Side-chain substitutions in a minibinder against a ketosteroid isomerase-related protein

The target was a ketosteroid isomerase-related protein from Phaeobacter piscinae.

Target sequence: MQITTHMPAAHTALIGDLYAAVDALNAQAVAGFLTDDVTFRLGNFDAITGRKAVEDANASFFTTIRAMGHTITGIWTSGDAIFCEGEVHYTRKDQSEHKVPFATRLGLRDDKIATYNVYADISGL

Starting binder sequence: GVDFTAMTMEEIVDLFVEIRATQSPAAAKREARRLLDEMDRQLDADPEAASRHRFLHNYLRYIMLN

Predicted complex (target, then binder):
């Protein structure tokens, strides 16, 4: 995980810790950032509600790739909303590389993520 | 046939990775569609298995059949 923005926004530490867990392919660690009733959406897939359901979905996605790395190039906040953007680099099981731009919108409640929307086109994986 | 309800997610992923690696693109797509249709049927009939594997099924359908 890399953050290349030249000025930290509010919640930069949270974003760094979250994407460190994501890039470690550690679905349990990612779930630790979430509220019990979190709503998660990846790309065009239907929204998933509930920490355990989101943990299981992330775990299943992580089994389909060998590695992932996020480069975060912008972070913006407004109240409890965090928006970040950058590029994600995937290593496929056959060791080929794939990279796409991404954006993520997080909604916080009680310092946990209650809304977790990932905007990325992963159809080429 | 394949019993997806008895498999781990890693076992399911490895099955589709092997199809993609060992067959022509057209043949891989046909075989993947056949297996995903069967998986969908098995998950529709087994709510516990669906809670474990529905996202993986939908994701594999998205990337294997596109």
């Amino acid at each position: 995980m890399q953050i290349t923005t030249h000025m930290p926004a509010a919640h930069t530490a949270l974003i760094g810790d979250l994407y460190a867990a994501v890039d470690a392919l550690n679905a349990q660690a990612v779930a630790g950032f979430l509220t019990d009733d979190v709503t998660f959406r990846l790309g065009n897939f239907d929204a998933i509600t509930g920490r355990k359901a989101v943990e299981d979905a992330n775990a299943s996605f992580f089994t389909t790739i060998r590695a992932m790395g996020h480069t975060i190039t912008g972070i913006w906040t407004s109240g409890d909303a965090i928006f970040c953007e950058g590029e994600v680099h995937y290593t496929r099981k056959d060791q080929s590389e794939h990279k796409v731009p991404f954006a993520t919108r997080l909604g916080l409640r009680d310092d946990k993520i209650a809304t977790y929307n990932v905007y990325a086109d992963i159809s080429g994986l | 046939g394949v019993d997806f309800t008895a498999m781990t997610m890693e076992e399911i992923v490895d099955l589709f990775v092997e199809i993609r690696a060992t067959q022509s693109p057209a043949a891989a797509k046909r075989e993947a569609r056949r297996l995903l249709d069967e998986m969908d049927r098995q998950l529709d009939a087994d709510p516990e298995a669906a809670s474990r594997h529905r996202f993986l099924h939908n994701y594999l359908r998205y990337i294997m059949l596109n």

All structures and binding outcomes described here were predicted by computation, and none was measured.

1. The first substitution, N58R, replaced an asparagine in the binder's third helix that only grazed target Phe45. Predicted affinity was far higher, and this became the working design. Arg58 also made only marginal contact with Phe45, while packing shifted elsewhere, with binder Phe55 reaching target Asp56 and binder Tyr59 reaching target Ser60. Other contacts were lost, and the changes did not clearly explain so large a gain.

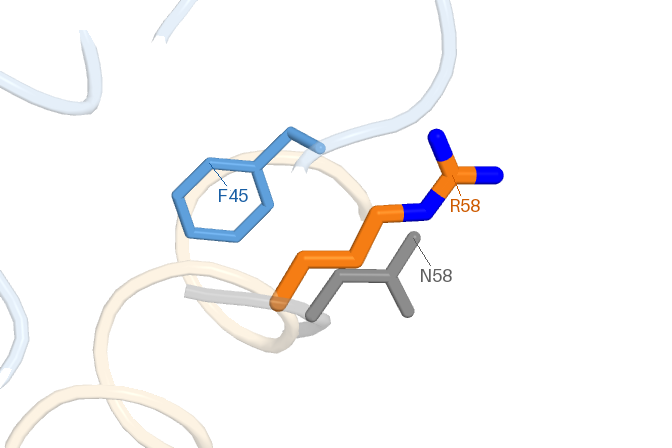
N58R beside target Phe45, with the old side chain in gray, the new one in orange and the target in blue. Only one of the repeated predictions is pictured each time, with dashes for its possible hydrogen bonds; the text counts only contacts that most of the models share.

2. R58Y exchanged that arginine, at the edge of target Phe45, for tyrosine. The design ranked lower, so Arg58 stayed. Tyr58 packed against Phe45 and hydrogen-bonded to the backbone of target Asp46. These added contacts may have been worth less than a positive charge near that acidic residue.

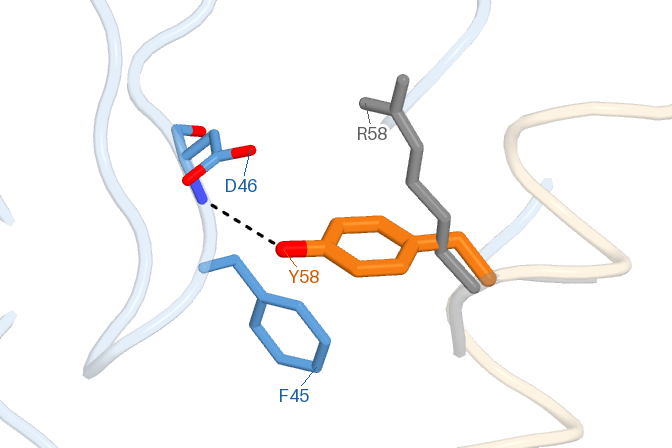
R58Y with target Phe45 and Asp46.

3. In the binder's first helix, R20E replaced an arginine that hydrogen-bonded to the backbone of target Leu125 while lying near the like-charged target Arg92. It ranked far lower than the working design. No reliable binding arrangement emerged. Glutamate might have complemented Arg92, but its side chain cannot donate a hydrogen bond, and the link to Leu125 probably mattered more.

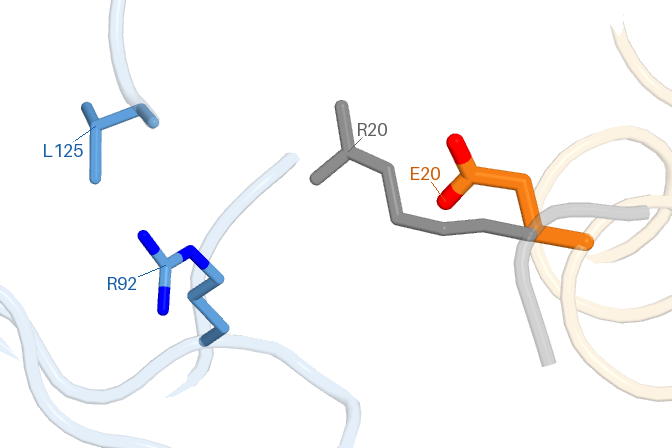
R20E with target Arg92 and Leu125.

4. L60N put a small polar amide in place of a third-helix leucine that brushed target Thr64. Predicted affinity was much lower. Asn60 held no stable contact with the target, and binder Phe55 traded target Ile48 and Asp56 for Ser60 and Phe61. The leucine may therefore have helped to position its helix.

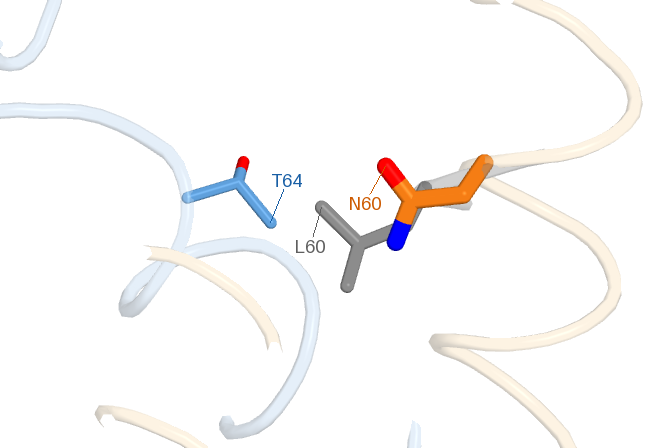
L60N with target Thr64.

5. F55Y added a hydroxyl to a third-helix ring resting on target Ile48, Asp56 and Ala57. This design ranked higher and became the working design, with Arg58 retained. Tyr55 touched the same residues, so no new contact accounted for the gain. Its hydroxyl may have suited the partly polar surroundings while the ring preserved the packing.

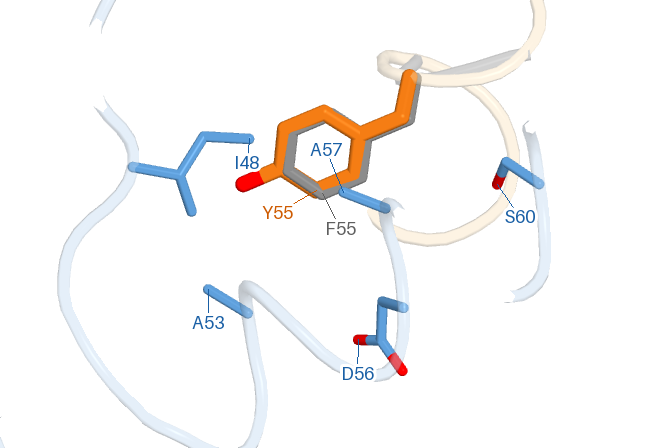
F55Y with target Ile48, Ala53, Asp56, Ala57 and Ser60.

6. R20L placed leucine where binder Arg20 had bonded to the backbone of target Leu125, close to target Arg92. The result was a far lower predicted affinity. Leu20 found no lasting partner on the target. Relieving the repulsion between positive charges apparently could not repay the loss of the hydrogen bond.

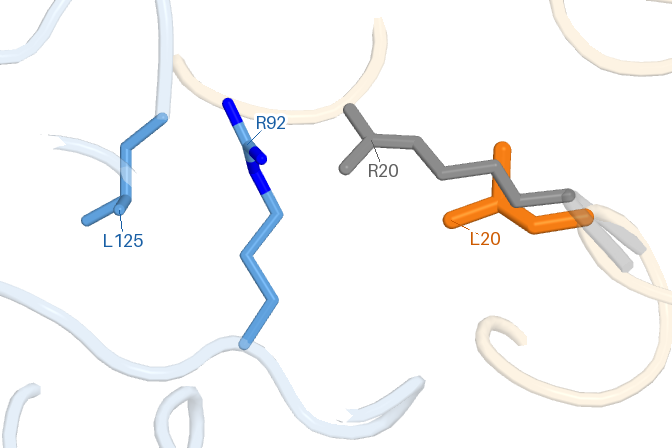
R20L with target Arg92 and Leu125.

7. L56R introduced arginine at a third-helix leucine in light contact with target Ser60, Thr63 and Thr64. The design ranked far lower. The binder could not be placed with confidence, leaving the cause uncertain, although a long, charged side chain may have been hard to accommodate so close to the target helix.

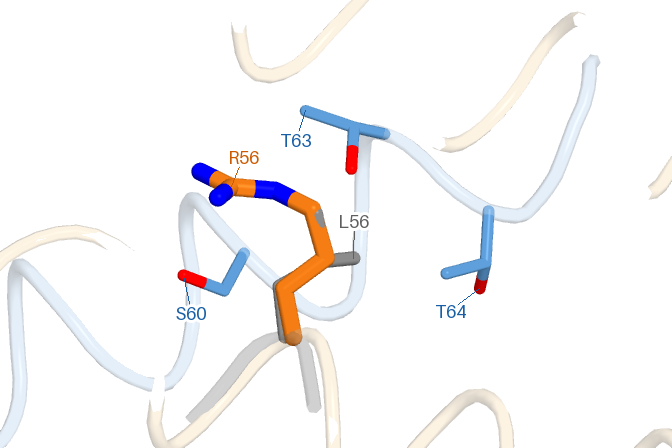
L56R with target Ser60, Thr63 and Thr64.

8. With R20Y, tyrosine replaced the binder arginine that lay near target Arg92 and bonded to the backbone of target Leu125. Predicted affinity was far lower than for the working design. Although tyrosine can donate a hydrogen bond, Tyr20 made no persistent target contact. The site seemed to require arginine's flexible reach, its charge, or both.

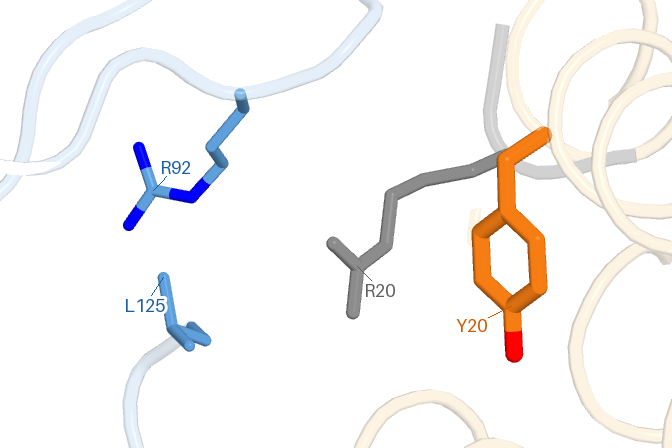
R20Y with target Arg92 and Leu125.

9. V13P changed a first-helix valine nestled against target Thr63, Thr64 and Lys93. The ranking was essentially unchanged, and Val13 was kept. Pro13 held both threonines but lost Lys93, which formed a salt bridge with binder Asp14. Binder Met9 also gained a backbone hydrogen bond to target Thr63. These gains may have offset the lost packing and the usual cost of proline in a helix.

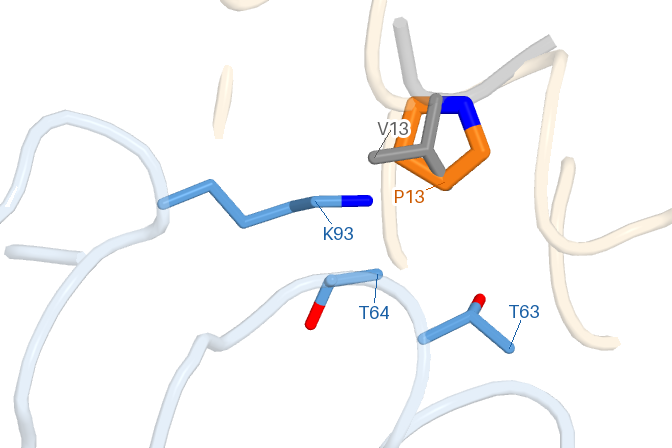
V13P with target Thr63, Thr64 and Lys93.

10. L60F enlarged the binder leucine that just reached target Thr64. This design ranked much lower. Phe60 packed more fully against Thr64, but binder Tyr59 lost target Ala57 and Ser60, and binder Tyr55 left target Asp56 for Ser60 and Phe61. The extra bulk probably disturbed the seating of these aromatic neighbors.

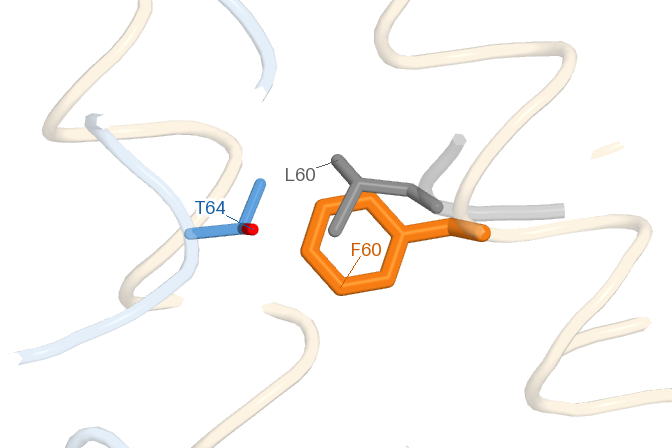
L60F with target Thr64.

11. Y59H altered the third-helix tyrosine that lay across target Phe45, Ala57, Ser60 and Phe61. Predicted affinity came out far lower. His59 kept the two phenylalanines but lost Ala57 and Ser60, suggesting that a smaller, more polar ring was a poor match for this largely hydrophobic patch.

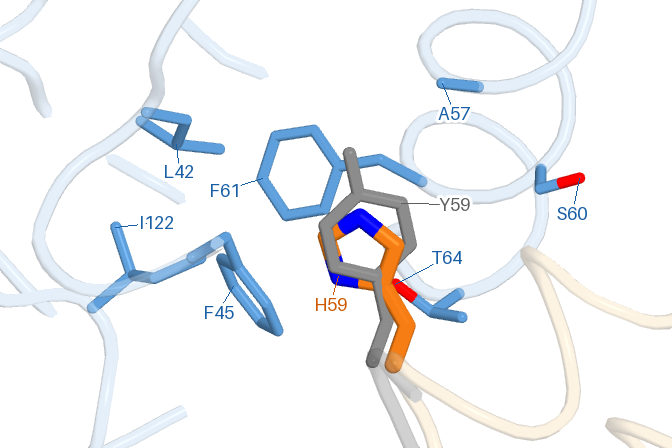
Y59H with target residues including Phe45, Ala57, Ser60 and Phe61.

12. V13F set an aromatic ring where the binder's valine had met target Thr63, Thr64 and Lys93. It ranked far lower than the working design, and no dependable model of the complex emerged. Since compact proline had been tolerated, the likeliest reading was that phenylalanine was too large for the space.

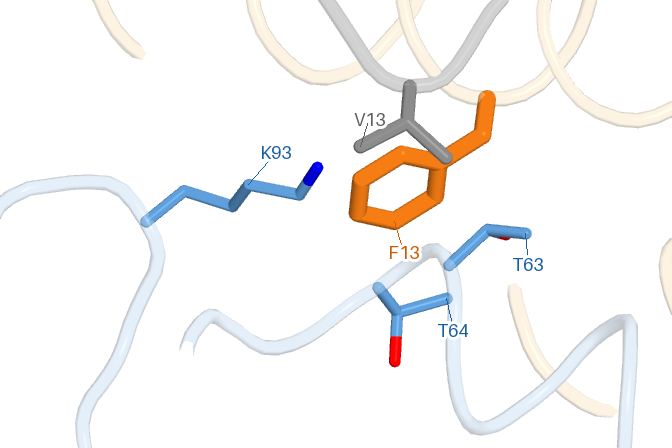
V13F with target Thr63, Thr64 and Lys93.

13. Y62F removed the hydroxyl from a third-helix tyrosine in contact with target Phe45, Ile122 and Ser123. Predicted affinity stayed about the same, and the substitution was not carried forward. Phe62 kept the same partners, implying that the hydroxyl had contributed little.

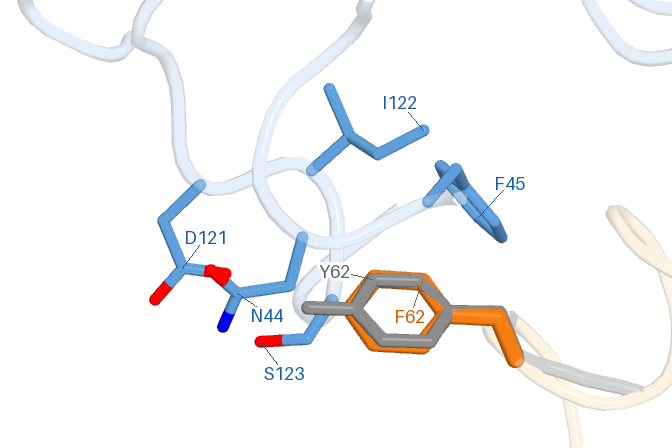
Y62F with target residues including Phe45, Ile122 and Ser123.

14. Y59S took away the binder ring that covered target Phe45, Ala57, Ser60 and Phe61. The design ranked lower. Ser59 retained only Phe61, again pointing to the value of broad aromatic packing. Binder Arg58, however, gained a hydrogen bond to the backbone of target Asp46 and contact with target Ile48, which may explain why serine cost less than histidine.

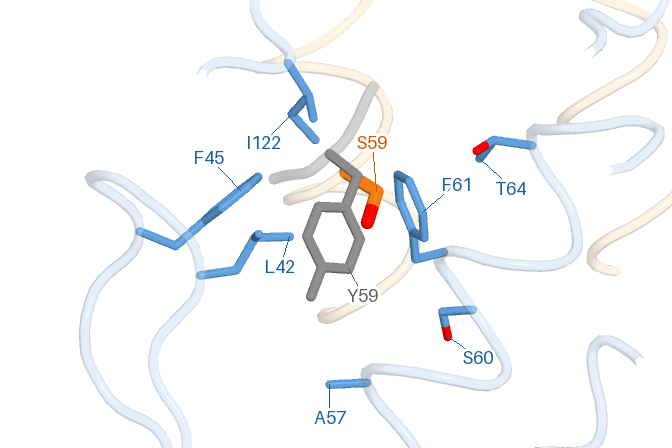
Y59S with target residues including Phe45, Ala57, Ser60 and Phe61.

15. L60H substituted histidine for the binder leucine on the fringe of target Thr64. Predicted affinity was lower, and Leu60 remained. His60 likewise only skimmed Thr64, while binder Ile63 lost that residue and binder Tyr59 exchanged packing against target Ala57 for a hydrogen bond to its backbone. As with asparagine and phenylalanine, the harm seemed to act through neighboring residues.

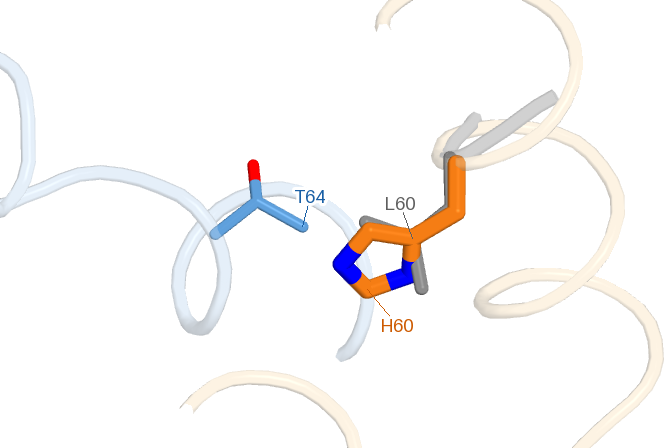
L60H with target Thr64.

16. Y62A reduced the binder tyrosine lying against target Phe45, Ile122 and Ser123 to a methyl side chain. It ranked higher and became the working design. Ala62 touched only Phe45, and binder Tyr59 lost target Ala57, but binder Ile63 now reached target Ile122. Removing the ring may have let the helix settle more comfortably against the target's C-terminal loop.

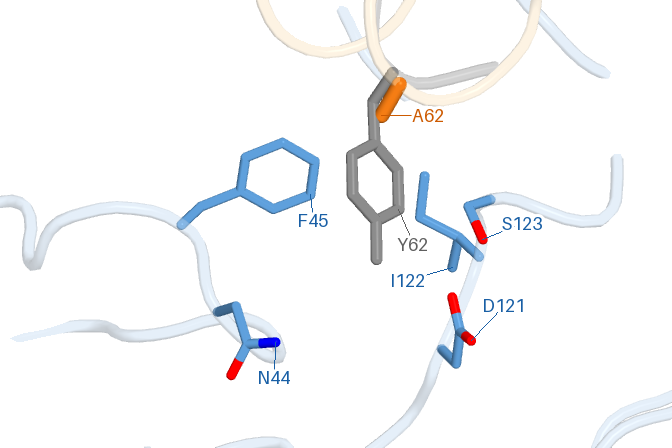
Y62A with target residues including Phe45, Ile122 and Ser123.

The best design overall combined N58R, F55Y and Y62A. It ranked far higher than the starting binder, and its interface was predicted with confidence.

Final binder sequence: GVDFTAMTMEEIVDLFVEIRATQSPAAAKREARRLLDEMDRQLDADPEAASRHRYLHRYLRAIMLN

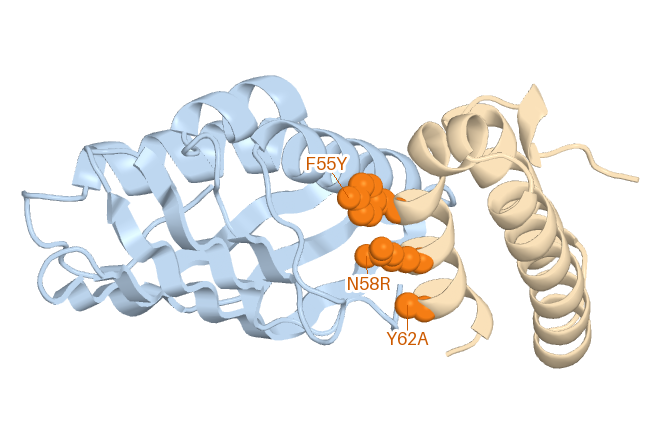
The final complex, with the target in pale blue, the binder in pale orange and the side chains from F55Y, N58R and Y62A as orange spheres.

Against this target, the predictions favored aromatic packing from the binder's third helix: Tyr59 over target Phe45, Ser60 and Phe61, and Tyr55 over target Ile48, Asp56 and Ala57. Beside target Phe45, they preferred arginine at binder position 58 and a small alanine at 62, with binder Ile63 meeting target Thr64, Ile122 and Leu125. In the first helix, they favored a compact residue at 13, facing target Thr63 and Thr64, and arginine at 20 to bond with the backbone of target Leu125, despite the positive charge nearby.

The predictions disfavored replacing binder Arg20, adding a bulky ring at 13, or making 59 smaller and more polar. They also favored keeping binder Leu56 and Leu60, light as their target contacts were: arginine at 56 and polar or aromatic residues at 60 all lowered predicted affinity.